# Minibinder variants against a pyridoxamine 5'-phosphate oxidase domain protein

The target was a pyridoxamine 5'-phosphate oxidase N-terminal domain-containing protein from the Microgenomates group, possibly just one domain of it. Its site spanned strands, helices and loops, mixing hydrophobic side chains with serines and charged residues.

Target sequence: MSNKERLFQFFSSHPLMVISTVDANGKPQSAVVGFGQTEKLELFFGTSNTTRKYKNLNANSHVAAVIGWEEATVQYEGEARELVPGEELEQYKEAYYTKSPSSRQFGELPDERFFLITPKWIRYTDVKTHEVFEITL

Starting minibinder, 87 residues: SEEEKEKEFRKLKSQLKALIVGAKQEKPELTPQLEKIMGKAEAAKNAKELKEVAEEFLKFVQDNGFEYELEALVEDTLAKIKELDAQ

Predicted starting complex, target first:
Amino acid sequence: MSNKERLFQFFSSHPLMVISTVDANGKPQSAVVGFGQTEKLELFFGTSNTTRKYKNLNANSHVAAVIGWEEATVQYEGEARELVPGEELEQYKEAYYTKSPSSRQFGELPDERFFLITPKWIRYTDVKTHEVFEITL
Amino acid sequence: SEEEKEKEFRKLKSQLKALIVGAKQEKPELTPQLEKIMGKAEAAKNAKELKEVAEEFLKFVQDNGFEYELEALVEDTLAKIKELDAQ
């Protein structure tokens, strides 16, 4: 199994990430959110348009995330873009609702907005085996 | 297997605790109540006890108008805890 395939399986088995965004003054802010993933290791998530992370991503597209904090952990850096209504967004939503079935009931609310994060750098660390690998994209 | 069940329990406990942290970040004025729920989550020793905490937390989230994404994540986590408890 390639390192990309290993990361995809790791993301598929972890429903939560800690996402970090920056406000208009460059101050970092963090939140726990659910996410979906693609085989290209993109991350998909939704948030209300009233949240600080929504406002932050309008000012600065740079995102950092941590996924997993038990036996292995991933550090993830990427750039976010807001997805507009359309076929692309609906495909990401359906993949995410397979991972998080309860999110379907809330995903059609008018305040909900969606982002796709494209990876630039990822580090995997297994704290039990001491394995580490990185991918630059 | 019992090893796989224990791994899943620790993972679900960690996920529930992370959601309680998320709730405190969303509504810090409710921290005293959320810390009581966190204490119960930390003390839970098995899937049955963790399920009871997740049910209490879900009701708290529903009663206090948290963002719907948080509610959905708690519901999904509770569903997985129920599956583990049924094994």

Binder helix 1 lay against target Pro15, Leu16, Trp69 and Glu70, while binder helix 4 met the target stretch from Ser100 to Leu109. All structures and binding effects described here were computed, and none was measured. Each mutant was compared with the baseline, meaning the best design up to that point.

## Mutant 1

The edit was tyrosine 68 to glycine in binder helix 4, where the ring had rested on target Phe106 and Leu109. Carrying it, the binder roughly matched the baseline in predicted binding, and the edit was not kept. Glycine only grazed target Phe106, while binder Glu75 gained packing against target Ser102. The ring seemed dispensable here.

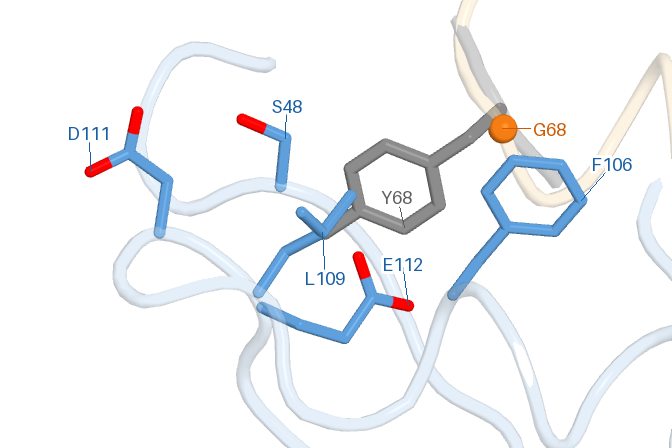
Tyrosine 68 to glycine near target Phe106 and Leu109, with the old side chain gray, the new one orange and target residues blue. Dashes in these pictures mark polar contacts in a single prediction; the description keeps to bonds found in a majority of the models.

## Mutant 2

This mutant combined alanine 18 to methionine with glutamate 75 to proline. The alanine had brushed target Leu16, Val32 and Trp69, and the glutamate had hydrogen-bonded to target Ser102 and Gln105. The variant was predicted to bind worse and was dropped. Methionine packed against target Trp69, but proline made neither hydrogen bond and may have distorted helix 4. Neither edit was tested alone.

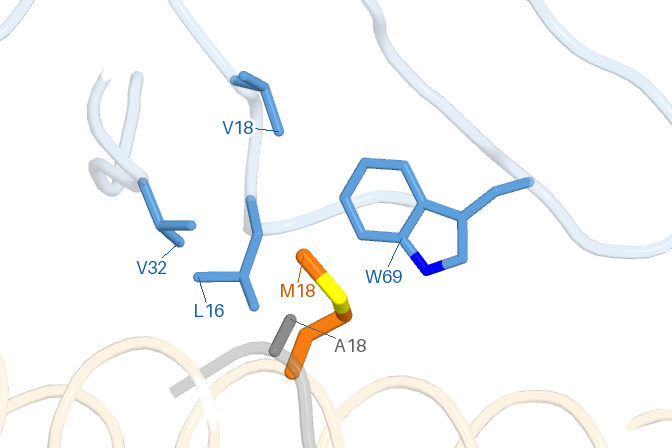
Alanine 18 to methionine near target Leu16, Val32 and Trp69.

## Mutant 3

The edit was glutamine 15 to aspartate in binder helix 1, where the glutamine had leaned on target Pro15 and Leu16. With it applied, predicted binding was enhanced, and this mutant became the baseline. Aspartate touched the same residues, so the contacts did not explain the gain. Its shorter side chain or negative charge may have suited the spot.

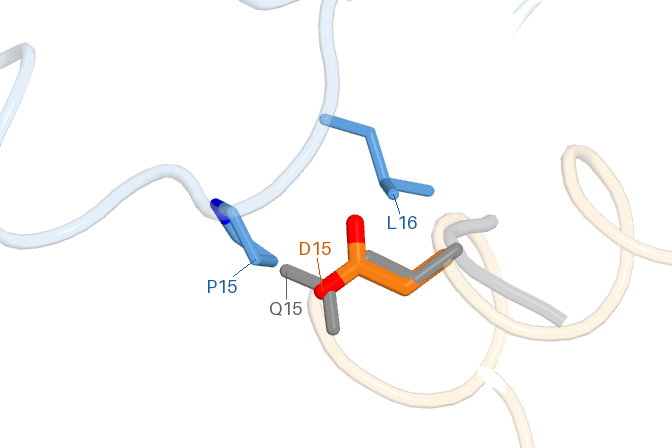
Glutamine 15 to aspartate beside target Pro15 and Leu16.

## Mutant 4

Changing aspartate 15 to tyrosine replaced the small acid lying against target Pro15 and Leu16. Carrying this edit, the binder formed a far weaker predicted interaction than the baseline, so aspartate stayed. Tyrosine kept both neighbours, which suggested that its bulk or the lost charge mattered more than which residues it reached.

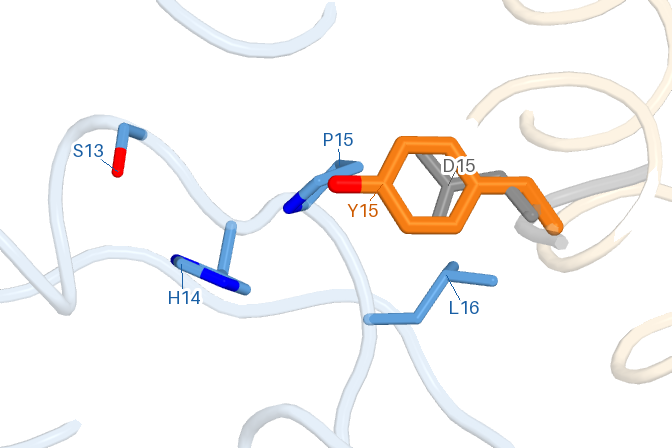
Aspartate 15 to tyrosine beside target Ser13, His14, Pro15 and Leu16.

## Mutant 5

Aspartate 15 to tyrosine was paired with tyrosine 68 to isoleucine. The old residues had contacted target Pro15 and Leu16, and target Phe106 and Leu109, respectively. The variant was set aside for worse modelled binding. Those contacts persisted and binder Tyr15 hydrogen-bonded to the target Ser13 backbone, but binder Ala18 lost its packing against target Trp69. The extra bond apparently could not make up for removing aspartate.

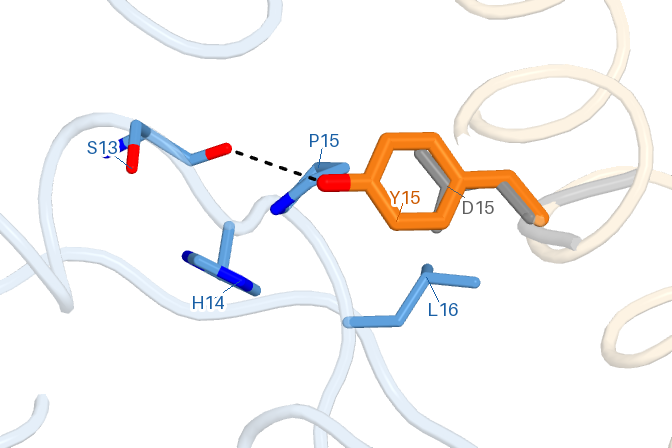
Aspartate 15 to tyrosine with target Ser13, Pro15 and Leu16.

## Mutant 6

The edit was alanine 72 to valine, at a helix 4 position nestled among target Ser102, Ser103 and Phe106. With it applied, computed binding was reduced, and alanine was retained. Valine kept those contacts and binder Leu73 reached target Val33, but binder Asp15, Glu71 and Leu73 lost packing against target Pro15, Phe106 and Gly34, respectively. The branched side chain probably shifted how the binder sat.

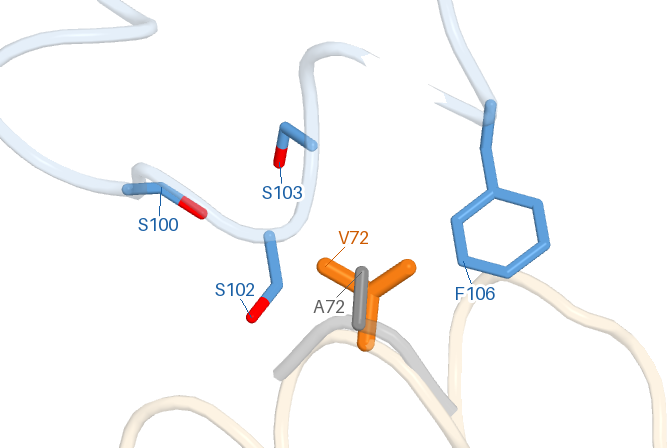
Alanine 72 to valine among target Ser100, Ser102, Ser103 and Phe106.

## Mutant 7

This mutant changed aspartate 15 to phenylalanine, next to target Pro15 and Leu16, and tyrosine 68 to methionine, next to target Phe106 and Leu109. Carrying both, the binder had far weaker predicted binding than the baseline and was not kept. The new residues preserved that packing and phenylalanine added target His14, but binder Lys11 lost its hydrogen bond to the target Ser13 backbone. A ring at position 15 was a plausible cause, though not isolated here.

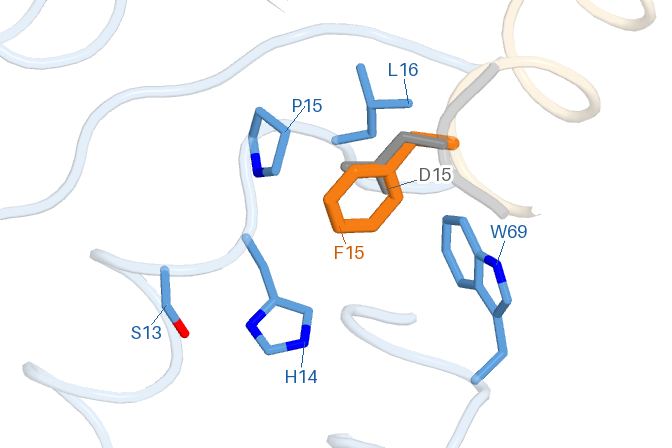
Aspartate 15 to phenylalanine near target His14, Pro15 and Leu16.

## Mutant 8

The edit was glutamate 69 to alanine, removing a helix 4 side chain that had skimmed target Gly46 and Thr47. The variant showed no clear predicted gain or loss, and the baseline stood. Alanine made no lasting target contact, so the glutamate had probably contributed little on balance.

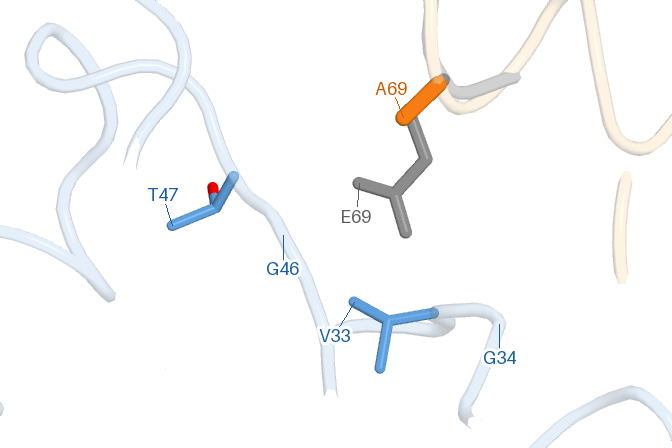
Glutamate 69 to alanine near target Val33, Gly34, Gly46 and Thr47.

## Mutant 9

Aspartate 15 to lysine came with tyrosine 68 to glutamine. The aspartate had sat against target Pro15 and Leu16, and the tyrosine against target Phe106 and Leu109. With both applied, predicted binding was greatly reduced, and the pair was discarded. The complex could not be modelled reliably, leaving no contacts to interpret. Charge reversal at position 15 was one possible cause.

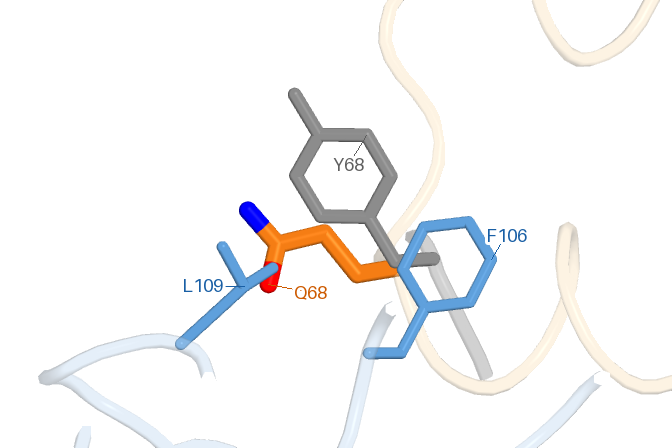
Tyrosine 68 to glutamine with target Phe106 and Leu109.

## Mutant 10

The edits were serine 14 to glutamine and aspartate 15 to isoleucine. The serine had hydrogen-bonded to target Trp69 and Glu70, and the aspartate had touched target Pro15 and Leu16. Carrying the pair, the binder formed a weaker modelled interaction, so neither was kept. Glutamine only packed against target Glu70, and isoleucine against target Pro15. The salt bridge from binder Arg10 to target Glu71 vanished, as did the hydrogen bond from binder Glu75 to target Ser102. These polar losses may have added up.

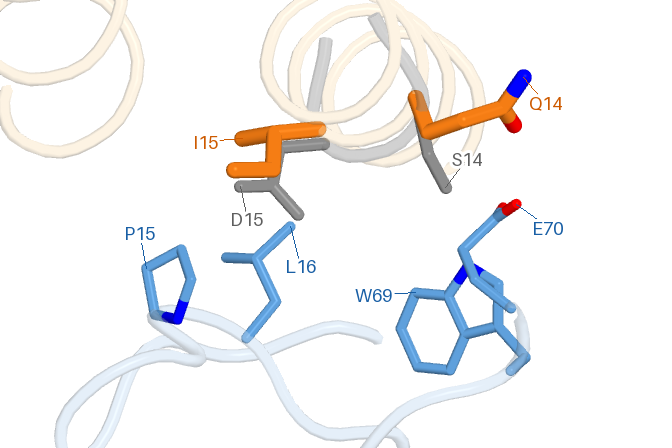
Serine 14 to glutamine and aspartate 15 to isoleucine near target Pro15, Leu16, Trp69 and Glu70.

## Mutant 11

This mutant combined tyrosine 68 to isoleucine with alanine 72 to histidine, at helix 4 positions that both touched target Phe106. The variant was predicted to bind far worse and was dropped. Isoleucine kept the tyrosine's partners, while histidine met target Ser103 and Phe106 but no longer Ser102. Despite some new contacts elsewhere, binder Glu75 lost its hydrogen bonds to target Ser102 and Gln105, and binder Glu71 left target Phe106. Crowding at position 72 seemed likely, as with valine.

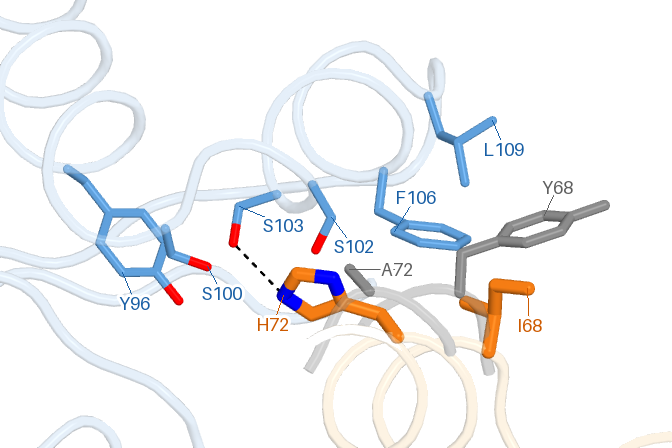
Alanine 72 to histidine and tyrosine 68 to isoleucine near target Ser102, Ser103, Phe106 and Leu109.

## Mutant 12

Alanine 18 to leucine accompanied aspartate 76 to asparagine. The alanine had rested on target Trp69, and the aspartate had hydrogen-bonded to target Ser100 and Ser102. With these applied, expected binding was reduced, and the baseline stayed. Leucine added contact with target Val32, but asparagine lost the bond to the target Ser102 side chain, and binder Ala72 slipped off target Ser103. The serines may have preferred a carboxylate, although the leucine could also have been responsible.

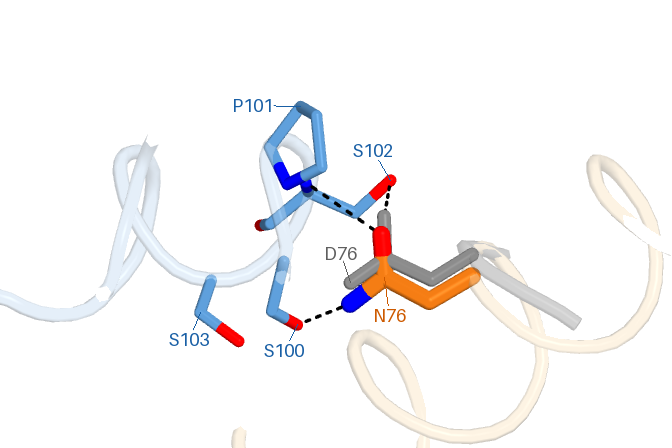
Aspartate 76 to asparagine beside target Ser100, Pro101, Ser102 and Ser103.

## Mutant 13

The edit was lysine 7 to arginine in helix 1, where the lysine had only grazed target Glu71. Carrying it, the binder about equalled the baseline in predicted binding, and lysine was retained. Arginine made the same glancing contact, consistent with a swap that preserved charge at the interface edge.

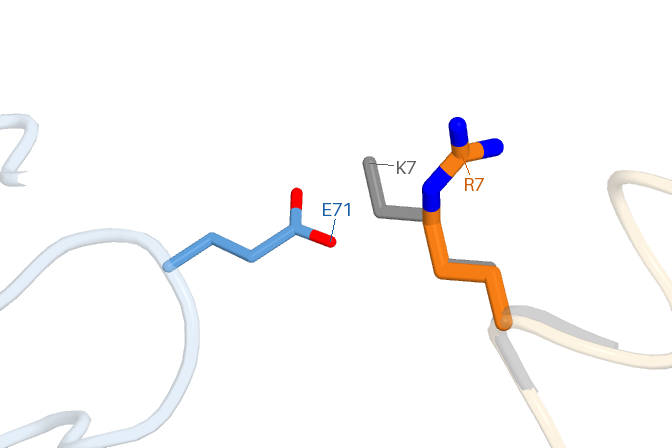
Lysine 7 to arginine near target Glu71.

## Mutant 14

Changing aspartate 15 to methionine altered the residue facing target Pro15 and Leu16. The variant bound worse in the prediction and was not kept. Methionine held both contacts. Binder Glu67 gained a salt bridge to target Lys53 and binder Leu73 reached target Val33, while binder Glu75 lost its bond to target Ser102. Even a flexible hydrophobic chain seemed a poor substitute for the short acid.

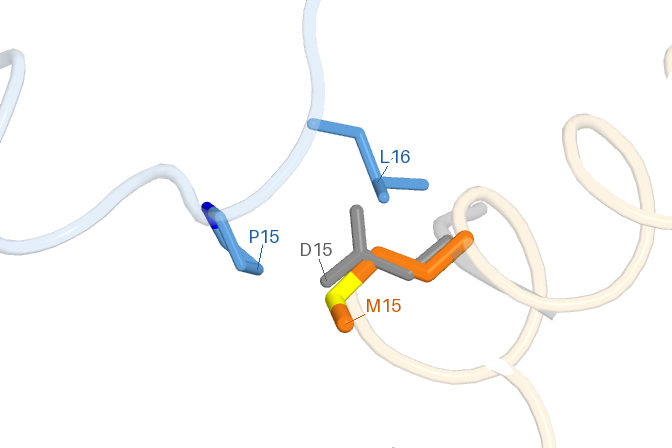
Aspartate 15 to methionine beside target Pro15 and Leu16.

## Mutant 15

The edit was glutamine 25 to leucine in helix 1, where the glutamine had lightly touched target strand residues Ala31 and Val32. With it applied, predicted binding was enhanced, making this the new baseline. Leucine only brushed those residues and target Ser30, so the contacts explained little. A nonpolar side chain may have suited that surface or steadied the helix.

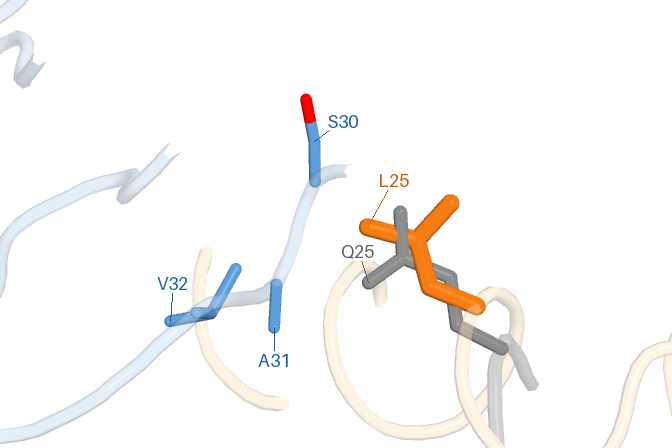
Glutamine 25 to leucine near target Ser30, Ala31 and Val32.

## Mutant 16

The edit was glutamate 67 to lysine, in a binder loop that had made slight contact with target Thr51 and Lys53. Carrying it, the binder formed a far weaker computed interaction, so glutamate stayed. Lysine grazed only target Thr51, and binder Ala72 lost packing against target Ser103. Repulsion from target Lys53 was a likely reason.

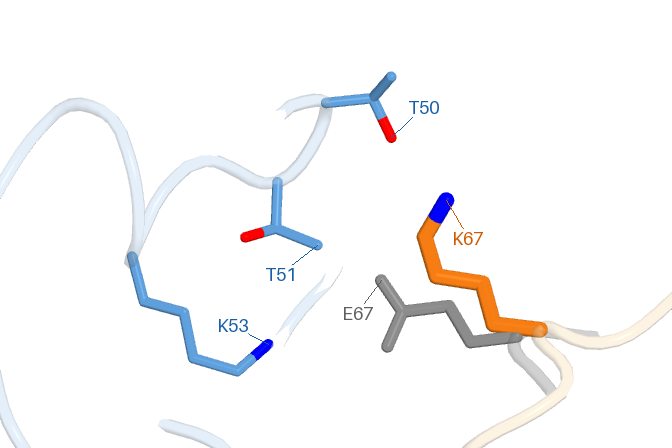
Glutamate 67 to lysine near target Thr50, Thr51 and Lys53.

## Mutant 17

Arginine 10 to lysine was paired with leucine 25 to asparagine. The arginine had skimmed target Glu71, and the leucine target Ser30, Ala31 and Val32. The variant was dropped for worse predicted binding. The new lysine brushed target Glu70 and binder Lys7 formed a salt bridge to target Glu71, but asparagine found no stable partner. Losing leucine may have mattered, since it had also outperformed glutamine there.

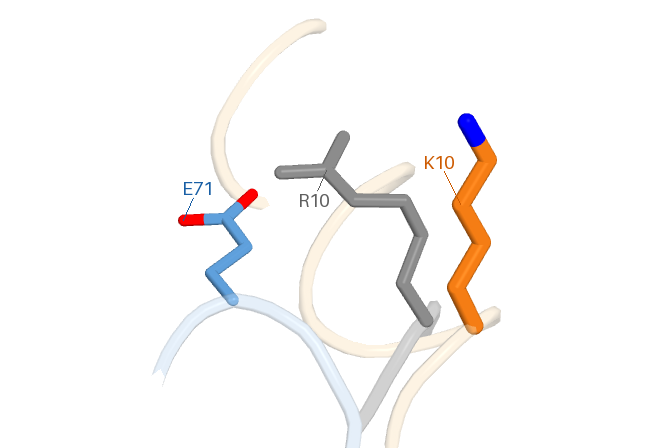
Arginine 10 to lysine near target Glu71.

## Mutant 18

This mutant combined glutamate 69 to glutamine with glutamate 75 to methionine. In the baseline, the former had lain near the like-charged target Glu112, and the latter had touched target Ser102 and hydrogen-bonded to target Gln105. With both applied, predicted binding was enhanced, and both were kept.

Glutamine packed against target Val33 and hydrogen-bonded to the backbones of target Gly34 and Gly46, while methionine retained only target Ser102. Binder Glu67 gained bonds to target Thr47 and the target Ser48 backbone. Because alanine at position 69 had changed little, the new bonds seemed a better explanation than charge removal there, although neither edit was isolated.

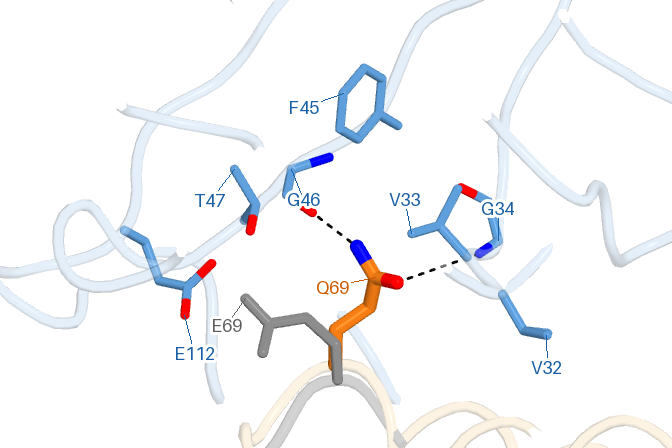
Glutamate 69 to glutamine near target Val33, Gly34, Gly46 and Glu112.

## Overall best design

Mutant 18 was the best design, with a confidently modelled interface and far better predicted binding than the start. It carried glutamine 15 to aspartate, glutamine 25 to leucine, glutamate 69 to glutamine and glutamate 75 to methionine.

Final sequence: SEEEKEKEFRKLKSDLKALIVGAKLEKPELTPQLEKIMGKAEAAKNAKELKEVAEEFLKFVQDNGFEYQLEALVMDTLAKIKELDAQ

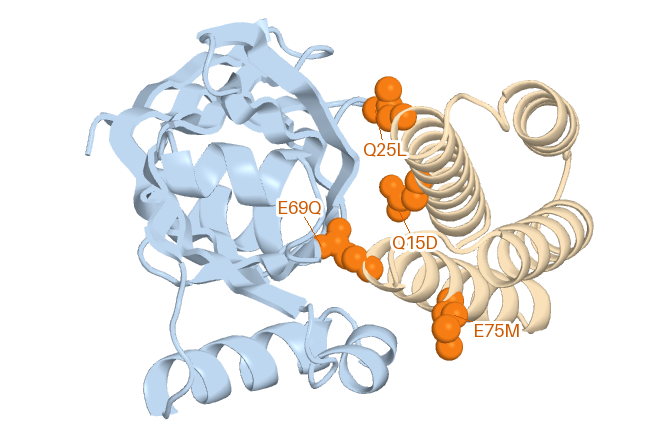
The whole final complex, with the target pale blue, the binder pale orange and side chains that differ from the start as orange spheres.

## What the target wanted from a binder

On binder helix 1, the predictions favored a short acid at position 15 beside target Pro15, and leucine over polar amides at position 25. The best design also kept binder Ser14 bonded to target Trp69 and Glu70, binder Lys11 bonded to the target Ser13 backbone, and nonpolar binder Ala18 and Leu19 against target Trp69 and Leu16.

In and around helix 4, they favored an acid at position 67 facing target Lys53, a small alanine at 72 against target Phe106, and probably aspartate at 76 for target Ser100 and Ser102. Glutamine at 69, bonding to the target backbone, was favored together with methionine at 75. Binder Leu73 supplied hydrophobic packing, whereas the ring at 68 appeared optional.

The predictions argued against long or aromatic residues at binder position 15, added bulk at 72 and positive charge at 67. Less certainly, they also disfavored proline within helix 4 and edits that gave up the hydrogen bonds at positions 14 and 76.